# Editing a Minibinder Against a Fluoroquinolones Export ATP-Binding Protein

A tryptophan on one helix of the target, a fluoroquinolones export ATP-binding protein from Bacillales, offers a binder a broad aromatic face and a ring NH that can donate a hydrogen bond. Here a 76-residue, three-helix minibinder is edited against the surrounding site. Every structure and outcome described is a computed prediction, and binding has not been measured.

Target sequence: MLEVRQLTKIYNEQNKVENISFSVQPGQCLALCGGNGAGKSTIIKMLIGQLTPTKGDICVNGKQVKKDEKKWFSFMPDHLQFPPLLTGYEVLSLFGRWQGATAERVEQCLQLVGLTNDQHKQVKTYSKGMQQRLAFAQALLADAPLLILDEPTNGLDPYWVWEFKRLIQIEKEKGKAILFSTHMLSIVEEIADAVAFIHQGQMLVYDSVPTLCQDGRSLESIFFAQLSKHMAY

Starting binder sequence: SKKKELKKKMRELLRIASKQMGIDLFDDDDDDDVDDTVDNEKEFKDKFDALTKNASDDDKKFMEKIYKKILKDMNN

Folding the sequences together gives this model.
């Protein structure tokens, strides 16, 4: 489904992302994992066409992606905030009408994220968790074959993390390819099929989660070992 | 500052919508800080209109109501 080859962005010698290669197949969930400033947002911005790569290729179903191609992905950005005087229904209907979604799809997405009973309340009354649910509902509207989520569980309570995991499984069973970013290894172990560990613009680990953890080692242990090898310089 | 921060958030909302629709309304390598020197209300209106341009008459009416609510927020 998605294939990324040697994706590179160079701002200067000290600020770059280099040689990022990975793929996401239908029904697969890949986590981009790393600390703040590791390069996750830069990679995602290149995938969604917000940032032009210095070099490398992004291909979807064997075809190189061109700027202005629609409907190959849905995107949930980190910290998307909505107009406070709009209701949740009005926000989602606005996105839906822009994209040609039916009113039934809008209601379905509100229901999926547990906002049906709050849809006519103004967003200014929404908790951070409710706003994240609305942002995820926005990403679900297009029903695109690739779902890209930037820090989708950041700052959320355990109940929403559990619901998010369930929703990810539903989307995988539809055959979607899913890419999400996180700085939390526990989220990777709970949700992802594979992980790409990014540190200082470099991909240090790229493998399936079951393979990495087959000997009972945690992802934390594995990633600290990789960090130690790179920091020993 | 609250007003400026809200305008940045509304601009990001339009960026997301444009990417979802495959409409190129924002330059590559755009930086949120660049918007501090531009008339954000006119830019916002122009981009909102571009996203709404091909909508049905019923959808345009809805979107105009939404635009007015957003504008109230931005001007408070």

At the start, all three binder helices reach the target's Trp98. Helix 1 also lies along the target's Ser74–Pro83 stretch, helix 3 forms salt bridges with the target's Glu90 and Arg97, and an acidic binder loop meets the target near Gln50. Each variant is built from, and compared with, the best design so far, called the working design.

## Q20K

Q20K, in helix 1, is predicted to diminish binding greatly. The glutamine rests against the target's Ser74 and hydrogen-bonds to the backbone of Phe75. Lysine bonds instead to the target's Ser74 and Phe73 backbone and reaches Gln99 and Ala142. An amide can both donate and accept hydrogen bonds, so it probably suits this strand better than a charged group that only donates.

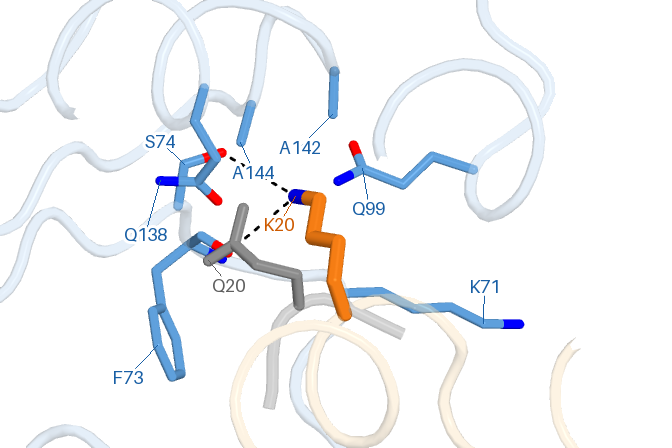
Q20K near the target's Phe73, Ser74 and Gln99, with the old side chain gray, the new one orange and target residues blue. The close-ups each come from a single predicted structure, whose polar contacts are dashed; the text follows the consensus of the predictions, so the two can differ.

## R15F

R15F, also in helix 1, is predicted to boost binding. Arginine touches the target's Gln50, and phenylalanine keeps that contact while adding Ile48. An uncharged ring plausibly settles here more readily than a long, flexible cation. The edit enters the working design.

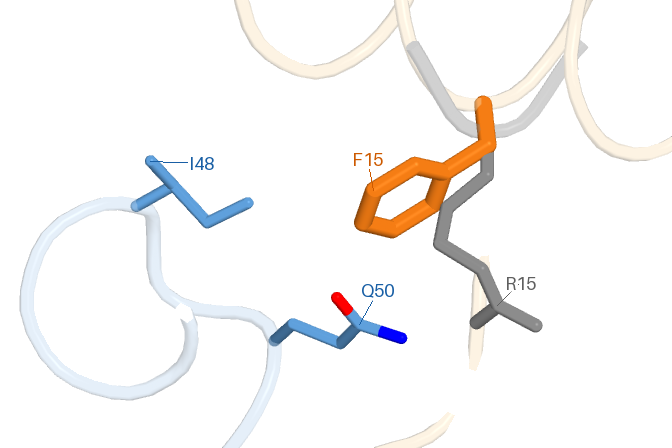
R15F beside the target's Ile48 and Gln50.

## A17F, D24A, F26L and L51N

Together, A17F, D24A, F26L and L51N are computed to be highly unfavorable. Beforehand, the binder's Ala17 in helix 1 and Leu51 in helix 2 touch the target's Trp98, while its loop residues Asp24 and Phe26 lie near the target's Asp68 and Lys67. The variant cannot be placed reliably, so its contacts are unknown. Added bulk and polarity beside the tryptophan are possible causes.

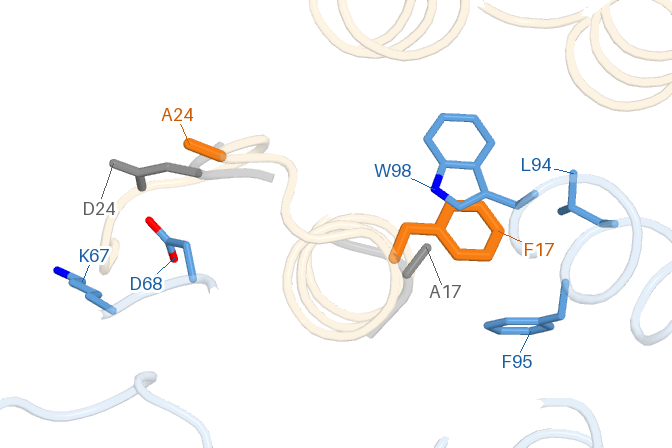
A17F and D24A with the target's Lys67, Asp68, Phe95 and Trp98.

## K9D, I16V, Q20R and F48A

With K9D, I16V, Q20R and F48A, predicted binding is reduced. In binder helix 1, Asp9 keeps the target's Gln81 but loses Phe82 and Pro83, Val16 trades the target's Leu80 for Phe75, and Arg20 bonds to the target backbone at Lys71 and Phe73 instead of Phe75. In helix 2, Ala48 no longer reaches the target's Leu94 or Trp98. Any of these shifts could contribute.

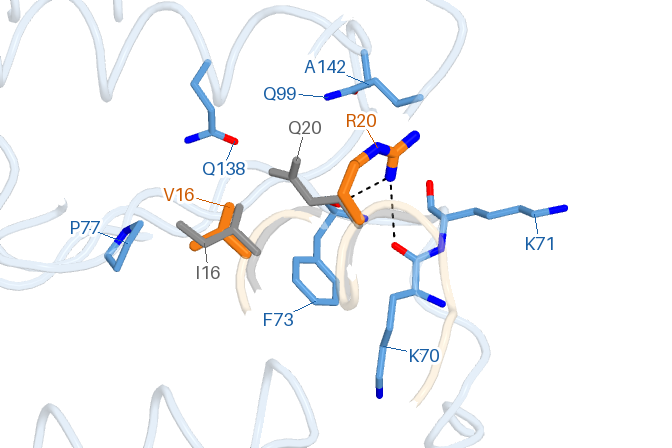
Q20R and I16V among the target's Lys71, Phe73, Pro77 and Gln99.

## I16S, K19R, F62I and M63F

The combination of I16S, K19R, F62I and M63F is predicted to diminish binding sharply. In the working design, Ile16 meets the target's Pro77, Leu80 and Phe95, and Lys19 bonds to the target's Gly49 backbone. The binder's Phe62 and Met63, in helix 3, flank the target's Arg97. No dependable arrangement emerges for the variant, so contacts cannot explain the loss.

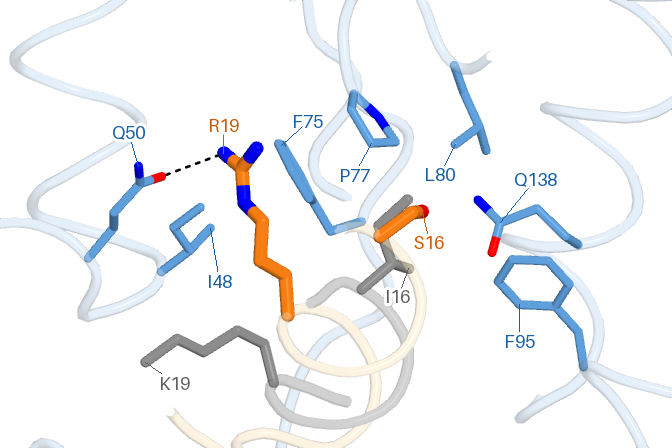
K19R and I16S with the target's Gln50, Pro77, Leu80 and Phe95.

## I66L

I66L, in helix 3, leaves predicted binding essentially unchanged. Both isomers touch the target's Leu86 and Glu90. Leucine also reaches the target's Leu94, while the binder's Phe48 loses that partner. The position seems to accept either aliphatic shape, and the working design keeps isoleucine.

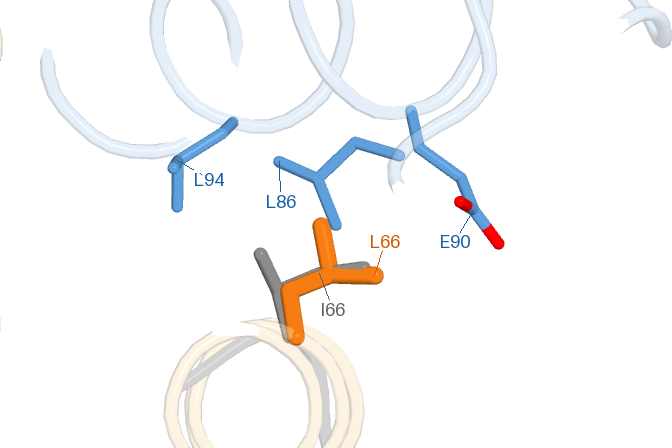
I66L beside the target's Leu86, Glu90 and Leu94.

## E12F

The helix 1 edit E12F is computed to be about neutral. Glutamate leans on the target's Leu80, and phenylalanine covers Pro77 as well. Neighboring binder residues gain some contacts and lose others, which may offset the extra nonpolar burial. The edit is not kept.

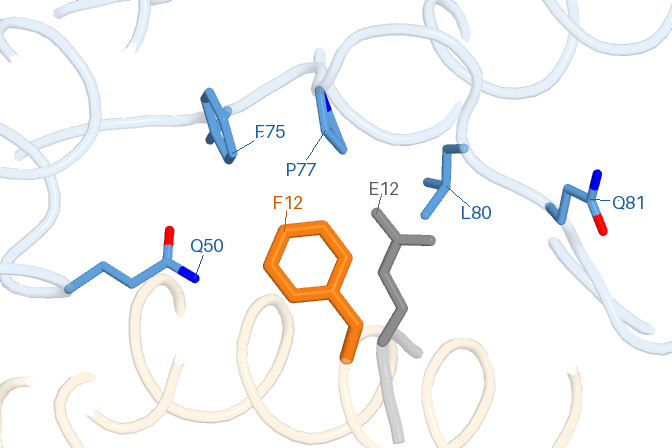
E12F near the target's Pro77, Leu80 and Gln81.

## M21A, D29E, D32H and L51K

After M21A, D29E, D32H and L51K, predicted binding is greatly reduced. The binder's Met21 and Leu51 lie against the target's Trp98, which alanine and lysine only graze. In the binder loop, Glu29 loses the backbone hydrogen bond to the target's Gln50, and His32 gives up a marginal contact there. Uncovering the tryptophan is a likely cost, though it cannot be separated from the loop edits.

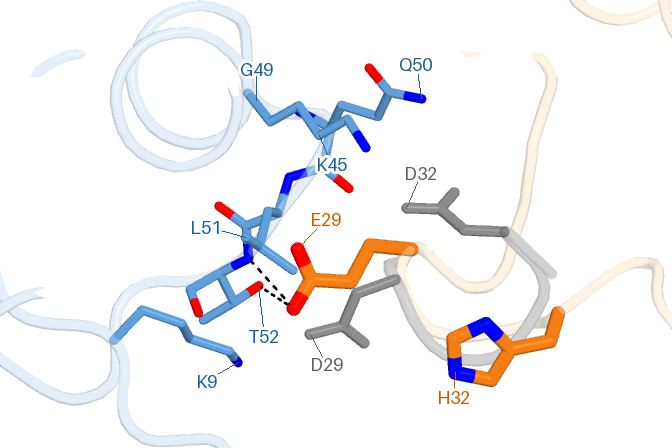
D29E and D32H with the target's Gln50, Leu51 and Thr52.

## I16S

On its own, I16S is computed to be unfavorable. Isoleucine projects from helix 1 toward the target's Pro77, Leu80 and Phe95, and serine falls short of the proline. A small hydroxyl side chain probably fills this nonpolar patch poorly and sheds water without gaining a hydrogen bond to the target.

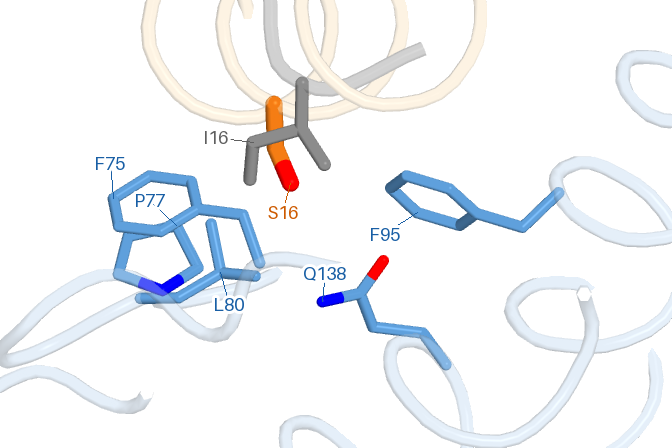
I16S among the target's Pro77, Leu80 and Phe95.

## L13W

L13W, in helix 1, is predicted to diminish binding. Leucine sits among the target's Pro83, Leu94, Phe95 and Trp98. Tryptophan retains these and adds Phe82, but the binder's Lys9 and Ile16 lose contacts nearby. The large ring may displace its neighbors, so that a gain for one residue costs the interface as a whole.

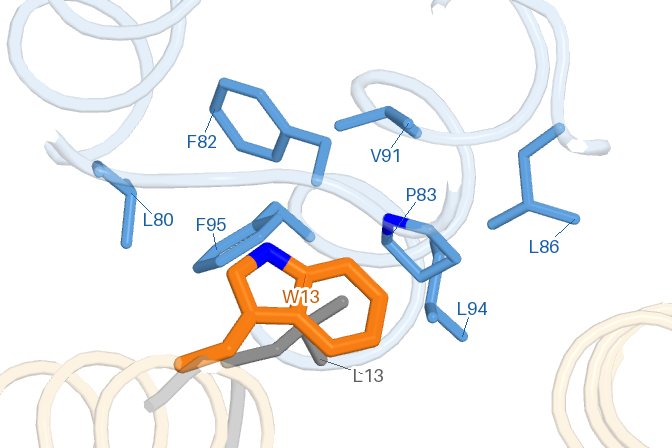
L13W with the target's Phe82, Pro83, Leu94 and Phe95.

## M63F

With M63F in helix 3, predicted binding is reduced. Both side chains meet the target's Leu94, Arg97 and Trp98, so the local contacts do not explain the difference. Flexible methionine may follow this surface more closely than a rigid ring can.

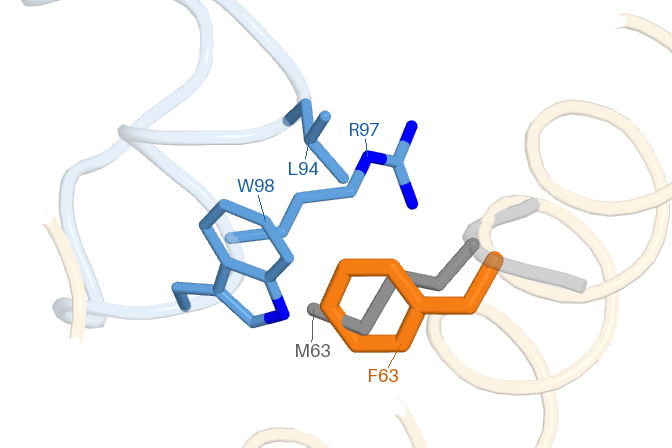
M63F against the target's Leu94, Arg97 and Trp98.

## L13Y, A17E, I23L and L51V

The variant carrying L13Y, A17E, I23L and L51V is computed to be strongly unfavorable. The binder's Tyr13 bonds to the target's Gln81 backbone but abandons Pro83, Leu94 and Trp98. Its Glu17 bonds to the target's Gln99 while placing a charge beside Trp98. Binder position 51 still touches that tryptophan, and position 23 still lacks a stable contact. The new hydrogen bonds may not repay the disturbance to a nonpolar cluster.

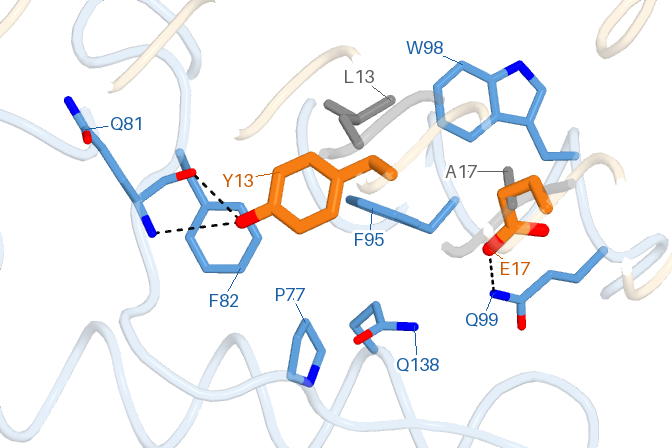
L13Y and A17E near the target's Gln81, Phe95, Trp98 and Gln99.

## K9Q, E12Q, F15H and M21L

The combination of K9Q, E12Q, F15H and M21L, all in helix 1, is predicted to boost binding. The binder's Gln9 keeps lysine's contacts with the target's Gln81, Phe82 and Pro83. Its Gln12 stays on the target's Leu80 and adds hydrogen bonds to the backbone of His79 and Gln81, plausibly because an amide supplies the donor that glutamate lacks.

The binder's His15 retains the target's Gln50 but releases Ile48, and its Leu21 reaches the target's Gln99 as well as Trp98. The backbone bonds are an attractive explanation, but no single edit can be credited. All four enter the working design.

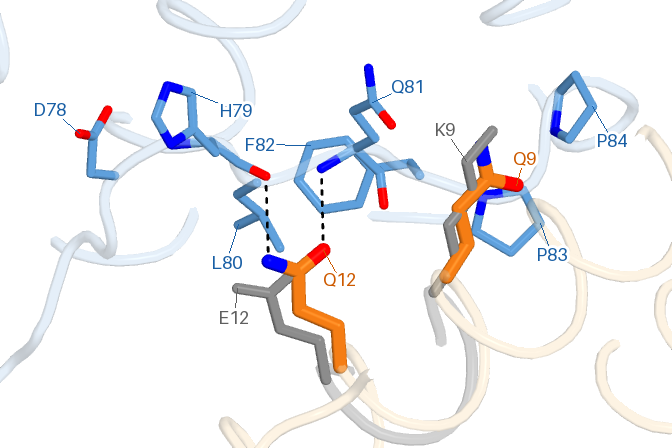
K9Q and E12Q along the target's His79, Leu80, Gln81, Phe82 and Pro83.

## L13I

After L13I, predicted binding is about the same as for the new working design. Isoleucine preserves contact with the target's Pro83, Phe95 and Trp98 and loses Leu94. A medium aliphatic side chain appears to matter more than its exact branching. Leucine stays.

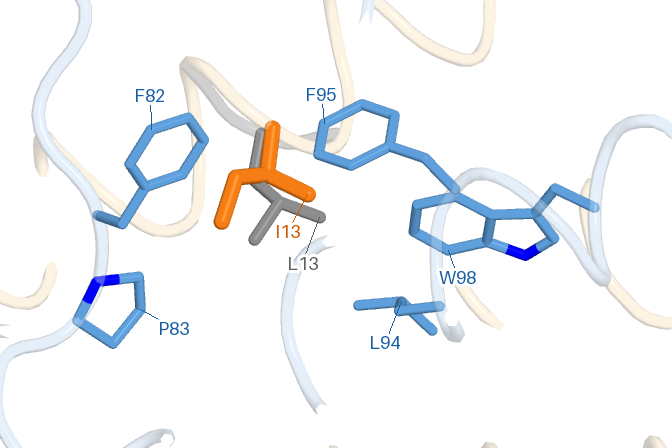
L13I among the target's Pro83, Leu94, Phe95 and Trp98.

## A17G, K19E, D58E and I70L

Together, A17G, K19E, D58E and I70L are computed to be unfavorable. Without a methyl group, the binder's Gly17 only brushes the target's Trp98, and its Glu19 loses the hydrogen bond to the target's Gly49 backbone. In helix 3, Glu58 still skims the target's Arg97, and Leu70 keeps the target's Pro83 and Leu86. The helix 1 edits are the likelier causes, especially as glycine tends to loosen helices.

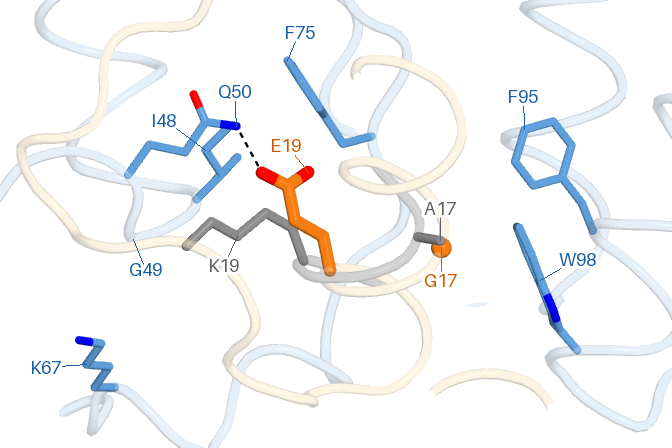
K19E and A17G with the target's Gly49, Gln50, Phe95 and Trp98.

## I70V

I70V, in helix 3, makes little difference to predicted binding. Valine is one carbon smaller but still touches the target's Pro83 and Leu86, suggesting that isoleucine's extra reach is dispensable. The working design is unchanged.

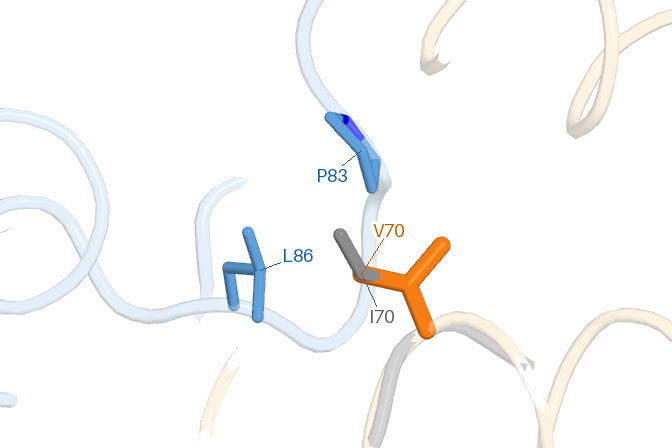
I70V beside the target's Pro83 and Leu86.

## A17P, K19L, F48H and L51W

The set A17P, K19L, F48H and L51W is predicted to diminish binding severely. The binder's Pro17 still meets the target's Trp98, but proline lacks a backbone NH and may distort helix 1. Its Leu19 exchanges the bond to the target's Gly49 for contact with Phe73. In helix 2, His48 loses the target's Trp98, while Trp51 keeps it and adds the target's Arg97. The individual costs are unresolved.

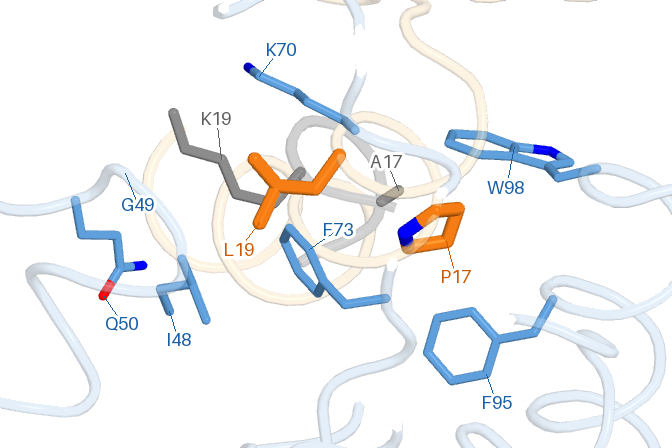
K19L and A17P near the target's Gly49, Phe73, Phe95 and Trp98.

## H15F

H15F, which restores phenylalanine in helix 1, is computed to be roughly neutral. Both rings touch the target's Gln50, and phenylalanine regains Ile48 with no clear benefit. This suggests that F15H contributed little to the earlier four-edit gain and that either ring serves here. Histidine remains.

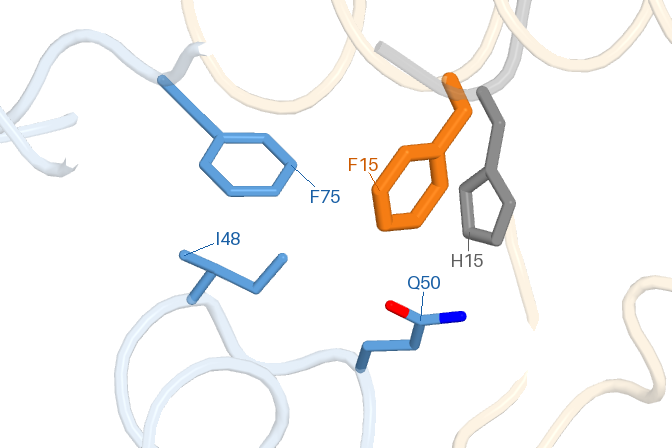
H15F with the target's Ile48, Gln50 and Phe75.

## The final design: K9Q, E12Q, R15H and M21L

The best design overall combines K9Q, E12Q, R15H and M21L, with position 15 having passed through phenylalanine. Its predicted binding is improved over the start, and its interface is modelled with confidence.

Final binder sequence: SKKKELKKQMRQLLHIASKQLGIDLFDDDDDDDVDDTVDNEKEFKDKFDALTKNASDDDKKFMEKIYKKILKDMNN

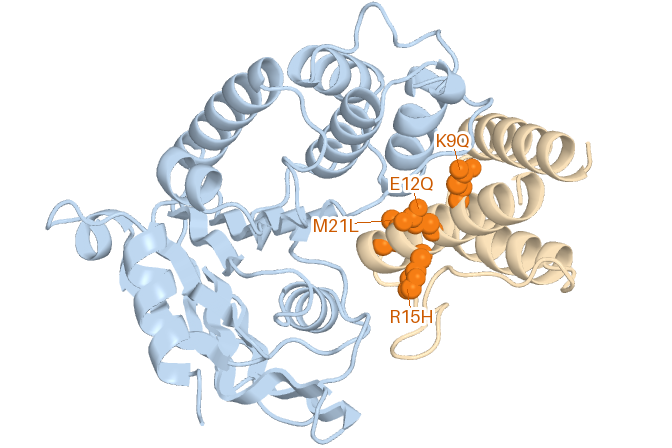
The whole final complex, with the target pale blue, the binder pale orange and side chains that differ from the start as orange spheres.

## What this target wants from a binder

The predictions favor closely fitted nonpolar side chains around the target's Trp98, Phe95 and Leu94. In the binder, this means leucine or isoleucine at 13, isoleucine at 16, alanine at 17 and methionine at 63, with Leu21, Phe48 and Leu51 also covering the tryptophan.

Around this center, the favored design hydrogen-bonds to the target's backbone through Gln12, Lys19, Gln20 and the acidic loop, while its Asp59 and Lys69 pair with the target's Arg97 and Glu90. A ring is favored over arginine at binder position 15, and positions 66 and 70 tolerate conservative aliphatic swaps.

The predictions argue against tryptophan at binder position 13, phenylalanine at 63, serine at 16 and lysine at 20. Less certainly, because the edits come in groups, they also discourage replacing the binder's Ala17 or Lys19, or putting small or polar residues at 21, 48 and 51.